# Side-chain preferences of a minibinder against NADH-quinone oxidoreductase subunit C

A tryptophan, projecting from a helix and flanked by charged side chains, is the most distinctive residue of this site on NADH-quinone oxidoreductase subunit C from Bacteroidota. A helical minibinder of 90 residues is placed against it. All structures here are modelled, so every effect on binding is a prediction rather than a measurement.

Target sequence: MINNQTLVEEISGQFGEKVRGFEENSGILSFVASPEDLLDIVSFLKEHPVLKFNFLTDITGIHFPDNEGAEFCSLYMLHSWENRIRVRIRVFLSKDNLEVPSLTPIFKGADWMEREAFDFYGIIYTGHPNLKRILNMEDMDYHPMRKEYALEDPTRRDKIDDLFGR

Starting binder sequence: GQNEEEENDYQSAMRRVRRYILYAILWRDDKDKDYLREFIDLVELLIMEIREMLADPEYYELTEEDQEELRKAIPVLKIILADRKRRLAQ

The two are predicted to dock like this:
């Protein structure tokens, strides 16, 4: 039986101090990792013969403007369908260095989720085969999900709402 | 807090529905069959997650409106799935 306690034991046993900040939010285990350790951790979770985290269901960004030195977070959700369990990885990034390795070598589906996060937050996924914007013009230095652009932009919101029937 | 910004299962599912619809409209990915397979798998997983939520709405704390939105999402995801599977077979 795989539960969050088992995940903590397996992950911390393999990675030691490279993983930290274990907590549960709504029953989902979450932990923090540094950009340089991300690929090893994700590969371990995917390839582990028992854990089998074979789905990368989400990559998104979070902007924490008041969290000096770690104002952005690249957030990853992995899902083991066989074990009916999920895990969240948080990678904090400074506004002065928004780089994290691309997961496309491990999960091809990371391609467009990383492009979305780049488009919305400016997070650079290093090694991505074609990192360019999907919602905004390539030459715009405007990332609509960053908090510093909190001023209203109804054109962009209306366009997204139109696509989803809002 | 960060916990106050965290999505529940319904919100996560609907964000992914909107994401996959957007990608289906704007994205062309006809060169990489492994990429296409992973996208198909993710759409299938989302359909299964939506069905699981609809089978036990009380557990997932779904309102009637939440359930109606999830029901509307399934046929849209199936259209996307059929189109991408056809492309994979080419």
């Amino acid at each position: 039986m795989i539960n969050n306690q088992t995940l903590v034991e397996e992950i911390s046993g393999q990675f030691g101090e490279k993983v930290r900040g274990f907590e549960e939010n709504s029953g989902i285990l979450s932990f923090v990792a540094s950009p340089e350790d991300l690929l090893d951790i994700v590969s371990f979770l995917k390839e582990h013969p028992v854990l089998k985290f074979n789905f990368l269901t989400d990559i998104t960004g979070i902007h924490f403007p008041d969290n000096e030195g770690a104002e952005f977070c690249s957030l990853y959700m992995l899902h083991s369908w066989e074990n009916r369990i999920r895990v969240r990885i948080r990678v904090f990034l400074s506004k002065d260095n928004l780089e994290v390795p691309s997961l496309t070598p491990i999960f091809k589906g990371a391609d467009w989720m990383e492009r979305e996060a780049f488009d919305f937050y400016g997070i650079i996924y290093t090694g991505h085969p074609n990192l360019k914007r999907i919602l905004n013009m390539e030459d715009m230095d405007y990332h609509p999900m960053r908090k510093e652009y909190a001023l209203e932009d109804p054109t962009r919101r209306d366009k997204i709402d139109d696509l989803f029937g809002r | 807090g960060q916990n106050e910004e965290e999505e529940n299962d319904y919100q996560s599912a609907m964000r992914r529905v909107r994401r996959y619809i957007l990608y289906a409209i704007l994205w062309r990915d006809d060169k990489d069959k492994d990429y296409l397979r992973e996208f198909i798998d993710l759409v299938e997983l989302l359909i299964m997650e939506i069905r699981e939520m609809l089978a036990d709405p009380e557990y997932y704390e779904l309102t009637e409106e939440d359930q109606e939105e999830l029901r509307k999402a399934i046929p849209v995801l199936k259209i996307i799935l059929a189109d991408r599977k056809r492309r994979l077979a080419q």

Initially, the binder's first two helices gather around that tryptophan, target W112. Helix 1 also forms salt bridges with target D58 and E116, while helix 2 runs on to target F55 and W81. All substitutions are in the binder, and each variant is compared with the baseline, the best design up to that point.

1. With R to E at position 18, binding probably remains about the same. The helix 1 arginine only grazes target F164, and glutamate finds no steady partner, which suggests that charge matters little here. The starting design remains the baseline.

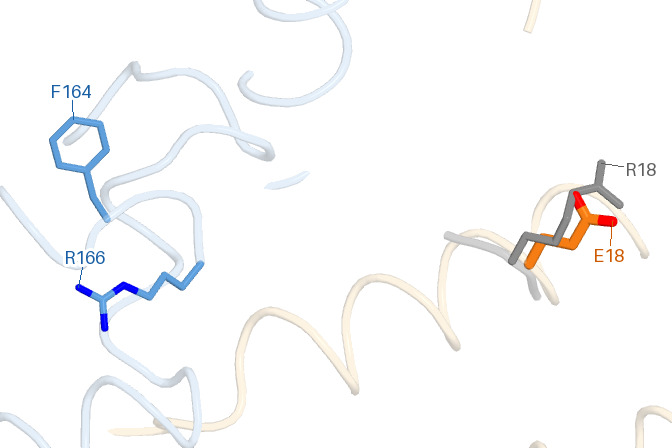
R to E at position 18 beside target F164 and R166, with the old side chain gray, the new one orange and target residues blue. In every panel, a dashed line is a polar contact in that particular model; the discussion ignores those that don't recur across predictions.

2. Y to I at position 23 makes predicted binding much stronger. The helix 1 tyrosine lies against target W112 and I134 and hydrogen-bonds to E116 and the W112 backbone, whereas isoleucine keeps only the W112 packing. The binder shifts, and its E6 gains a salt bridge to target R90. Tyrosine's hydrogen bonds may not repay the cost of removing its hydroxyl from water. This variant becomes the baseline.

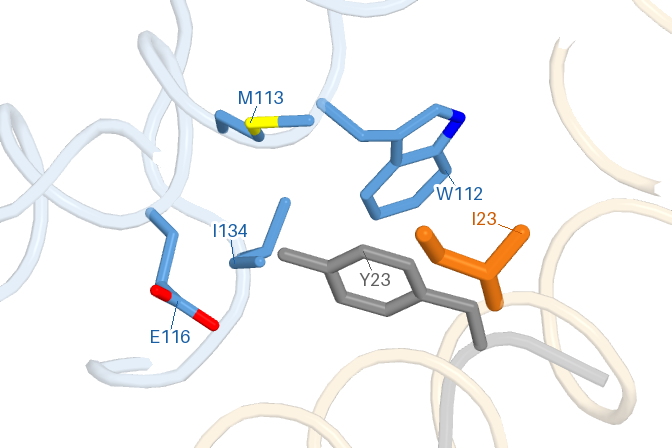
Y to I at position 23, with target W112, M113, E116 and I134.

3. With D to G at position 41 and M to F at position 48, computed affinity increases. In helix 2, aspartate rests on target F55, while glycine only brushes F55 and W81. Phenylalanine keeps methionine's contact with target W81 and adds R84 in a shifted pose. Removing a charge from an aromatic surface and adding a ring could each help, and both substitutions are carried forward.

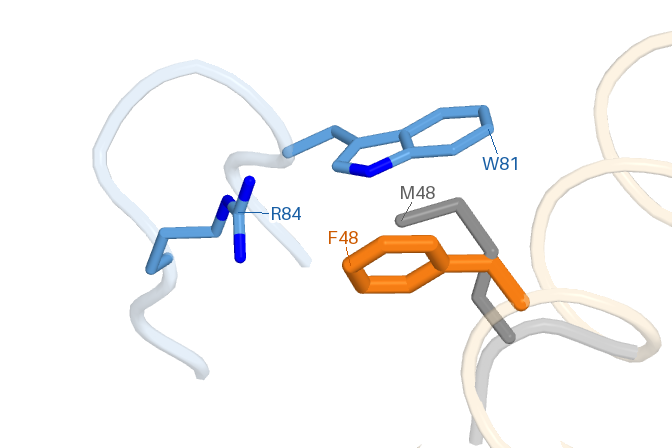
M to F at position 48, with target W81 and R84.

4. E to P at position 4, with S to M at position 12, registers a rise in predicted affinity. As the binder repositions, the loop proline trades glutamate's contact with target F64 for T60, I62 and L75. In helix 1, methionine reaches target I28, where serine had no stable contact. Both plausibly cover nonpolar surface on the target's strands, and they enter the baseline together.

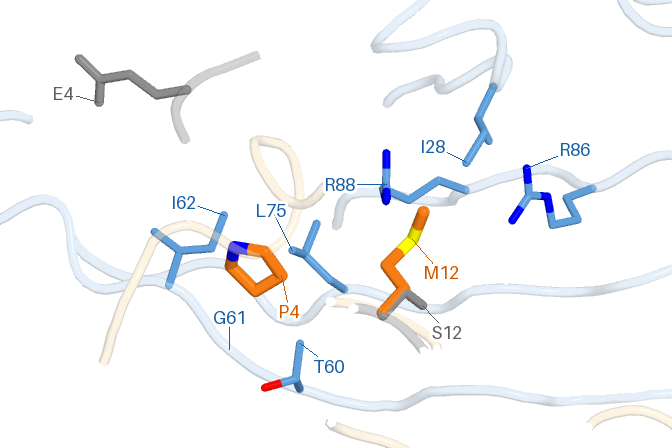
E to P at position 4 and S to M at position 12 near target I28, T60, I62 and L75, with the old binder laid onto the new pose.

5. E to I at position 7, with G to I at position 41, is predicted to weaken binding greatly. The previously free loop position 7 now skims target S26, and I41 presses on target F55. The pose changes, and binder R19 loses its hydrogen bond to the target I59 backbone. Bulk at position 41 may displace helix 2, although its effect is not isolated. Neither substitution is kept.

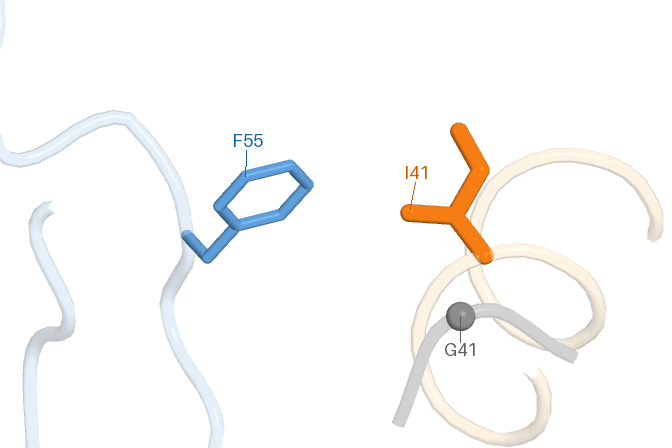
G to I at position 41, with target F55.

6. G to F at position 1, compared with the baseline, is predicted to preserve affinity. Despite a shift in pose, neither residue engages the target steadily from this terminal loop. Glycine stays.

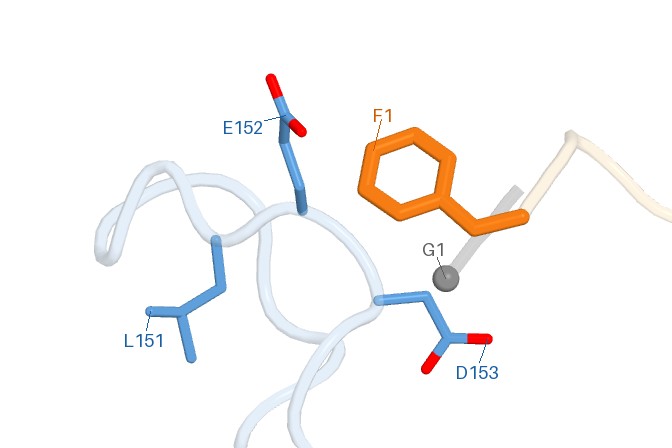
G to F at position 1 near target L151, E152 and D153, with the old binder laid onto the new pose.

7. With P to R at position 4 and I to M at position 79, binding probably persists unchanged. Arginine hydrogen-bonds to target T60 but gives up proline's contacts with I62 and L75. In helix 3, methionine loses isoleucine's contact with target P154. The new bond may offset the lost packing, and the baseline stands.

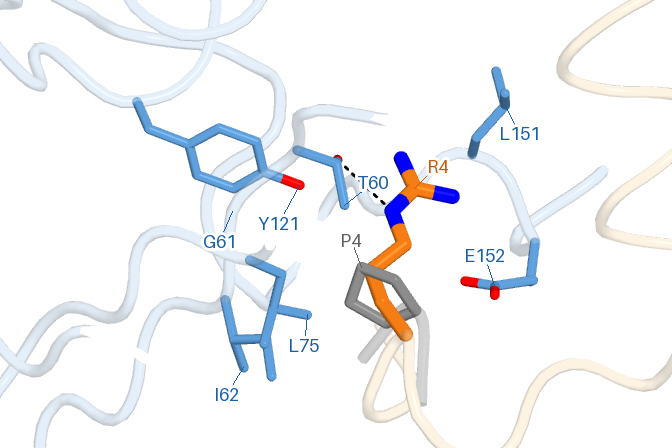
P to R at position 4, with target T60, I62 and L75.

8. G to D at position 41, with L to M at position 45, makes modelled binding much weaker. Aspartate returns to target F55, while methionine retains leucine's contacts with target F55, H79 and W81 and adds T57. Nearby, binder E44 and E49 lose their packing. Together with variants 3 and 5, this suggests that position 41 has little room for a side chain, though methionine may share responsibility. The pair is discarded.

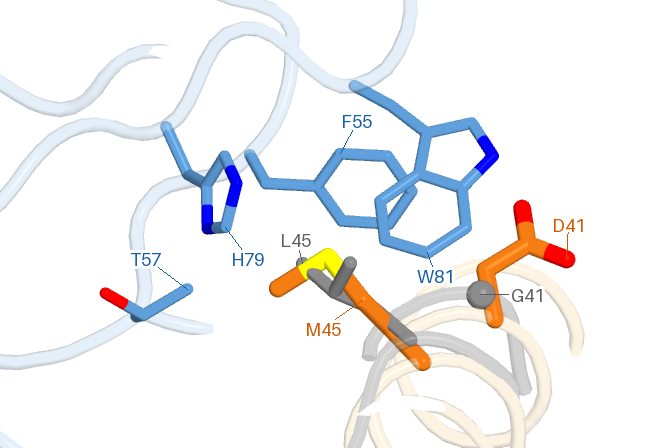
G to D at position 41 and L to M at position 45, with target F55, T57, H79 and W81.

9. With L to I at position 26 and E to D at position 44, computed affinity is maintained. Position 26, in helix 1, moves from glancing contact with target I134 and M140 onto W112, as binder Y35 and L42 leave that ring. Either acid at position 44 lies against target W81. These exchanges appear to balance, and the baseline is unchanged.

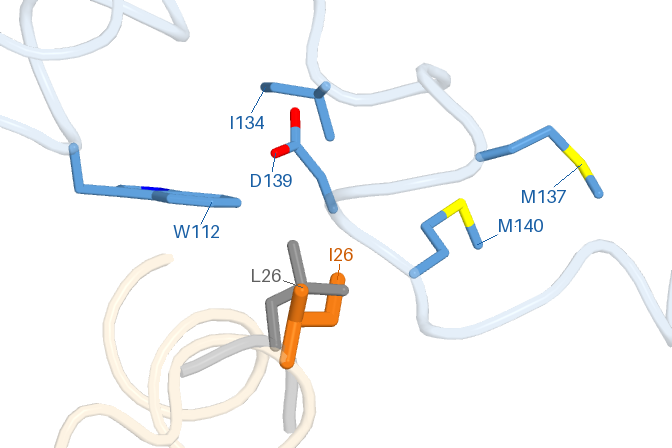
L to I at position 26, with target W112, I134 and M140.

10. E to Q at position 7, with F to G at position 39, registers no clear change in predicted affinity. Position 7 stays unengaged. Glycine removes a helix 2 ring from target W112, which binder Y35 and L42 also leave as the pose shifts. The contacts do not explain why these losses are tolerated. Neither substitution is adopted.

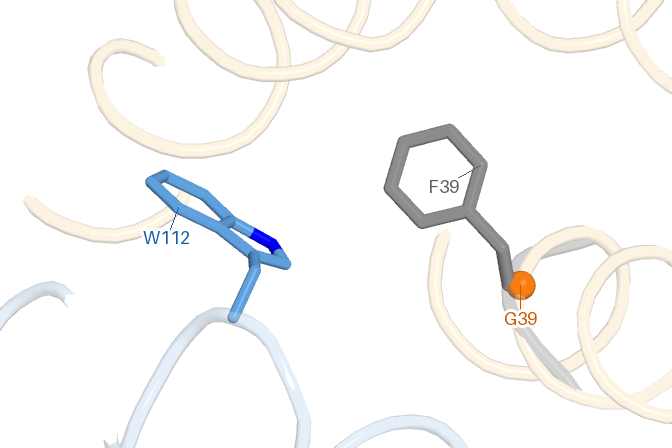
F to G at position 39, with target W112.

11. E to A at position 38, with F to D at position 39, is predicted to weaken binding sharply. Glutamate lies against target F107 and K108 and hydrogen-bonds to the backbone of K108 and G109, while alanine retains only the K108 packing. Aspartate loses phenylalanine's contact with target W112. Since glycine is tolerated at position 39, the likelier causes are the lost hydrogen bonds, a new charge near the tryptophan, or both. The baseline stands.

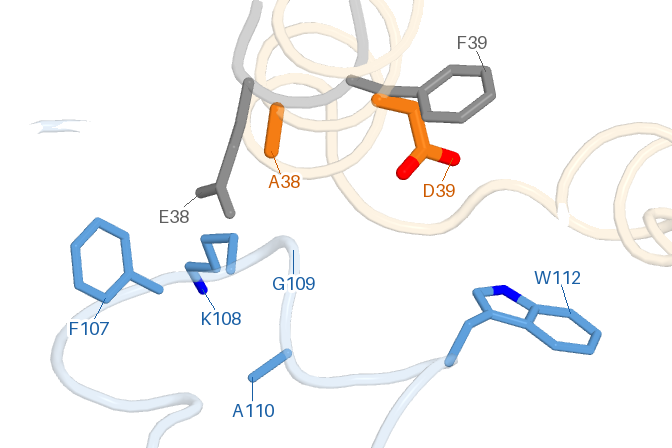
E to A at position 38 and F to D at position 39, with target F107, K108, G109 and W112.

12. R to L at position 18 is expected to preserve the baseline's affinity. Contacts rearrange elsewhere, but neither side chain has a lasting target partner. As in variant 1, the position seems permissive, and arginine stays.

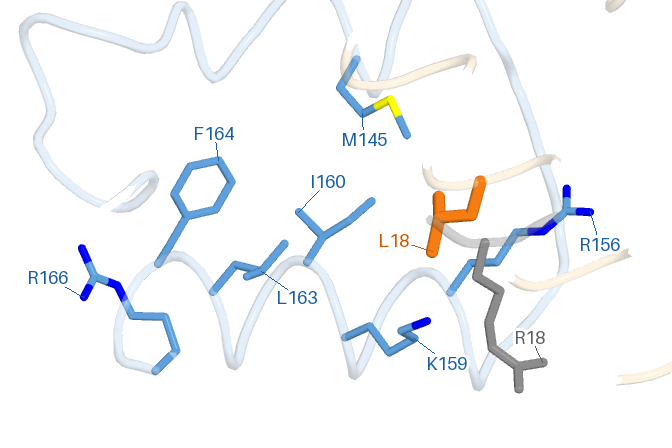
R to L at position 18, with target L163, F164 and R166.

13. With M to L at position 12 and R to K at position 28, binding probably stays level. Leucine meets target M77 instead of I28, apparently an even exchange of nonpolar partners. Binder position 28, in a loop, makes no steady contact either way. Neither substitution is retained.

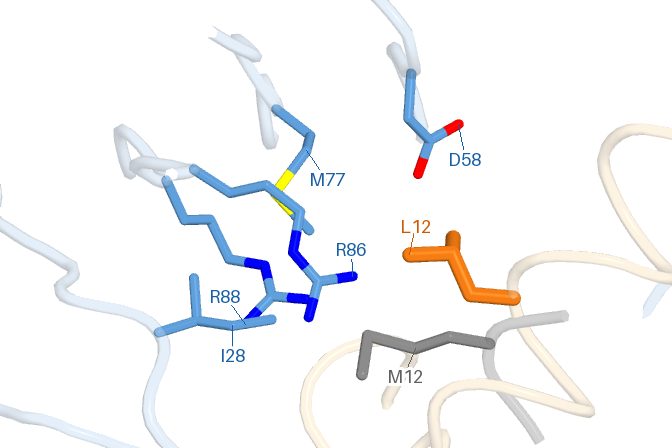
M to L at position 12, with target I28 and M77.

14. I to F at position 23 makes little difference to predicted binding. Phenylalanine keeps the contact with target W112 and adds M113. Because a ring fits here, tyrosine's disadvantage more plausibly stems from its hydroxyl than from its size. Isoleucine remains.

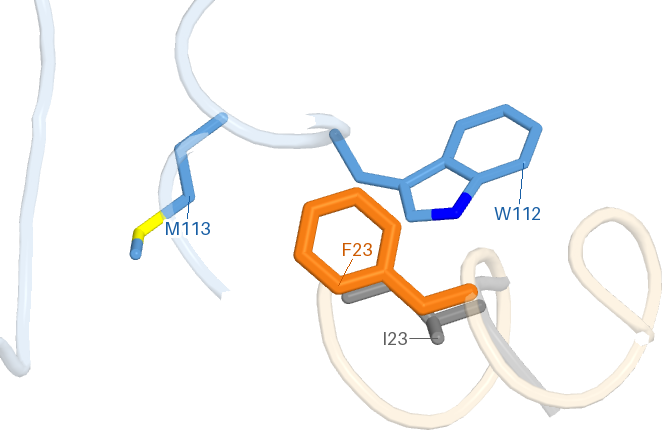
I to F at position 23, with target W112 and M113.

15. With Y to F at position 35, modelled affinity is maintained. This helix 2 ring stays against target K108 and trades W112 for G109 as the binder moves. Its hydroxyl appears dispensable, but the baseline keeps tyrosine.

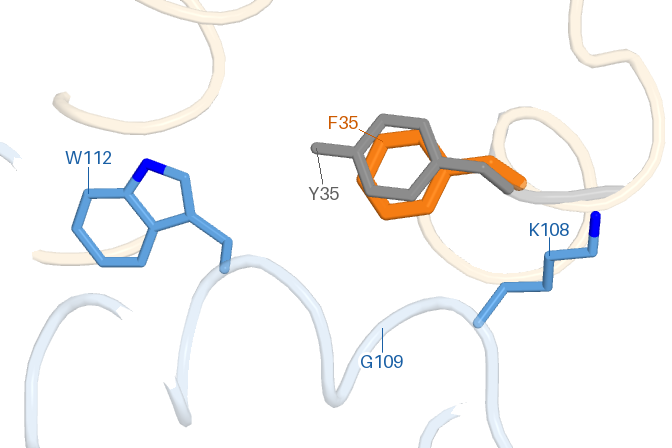
Y to F at position 35, with target K108, G109 and W112.

16. R to A at position 19, with R to L at position 87, leaves predicted affinity essentially flat. Alanine forfeits salt bridges to target D58 and E116, a hydrogen bond to the I59 backbone, and packing against W112 and M113. Position 87, in helix 3, has no steady contact before or after. The contacts do not account for so small an effect, and the baseline is retained.

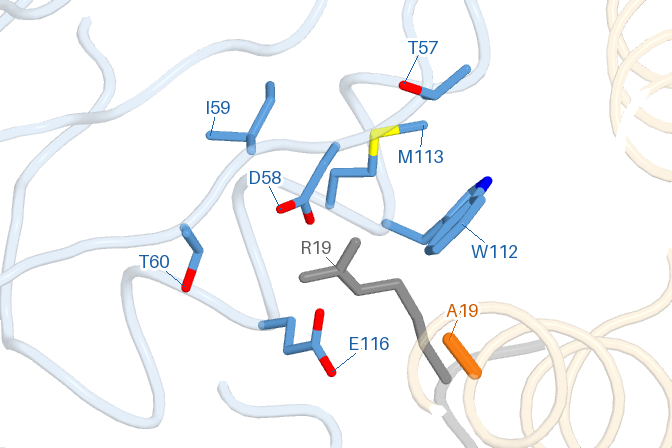
R to A at position 19, with target D58, I59, W112, M113 and E116.

The best design overall is variant 4, carrying P4, M12, I23, G41 and F48. It is predicted to bind far better than the start, through a confidently modelled interface.

Final binder sequence: GQNPEEENDYQMAMRRVRRYILIAILWRDDKDKDYLREFIGLVELLIFEIREMLADPEYYELTEEDQEELRKAIPVLKIILADRKRRLAQ

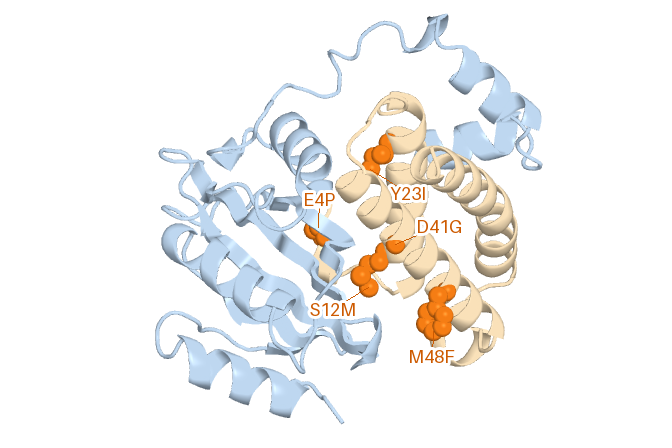
The final complex, with the target pale blue, the binder pale orange and side chains that differ from the start as orange spheres.

Against this target, the predictions most clearly favor a nonpolar side chain, isoleucine or phenylalanine, at binder position 23 facing target W112. Along target F55 and W81, they favor the binder combination of G41, L45 and F48. Over the target's strands, they favor proline at position 4, with arginine tolerated, and methionine or leucine at position 12. They also support keeping binder E38, which hydrogen-bonds to the target backbone. Apart from position 23, these preferences rest on paired substitutions.

The features to avoid appear to be tyrosine at position 23, a bulky or acidic residue at position 41, and the loss of E38 combined with an acid at position 39. Binder positions 1 and 18 seem permissive, and even the well-connected R19 appears replaceable, so extensive contacts alone do not show that a residue contributes to predicted affinity.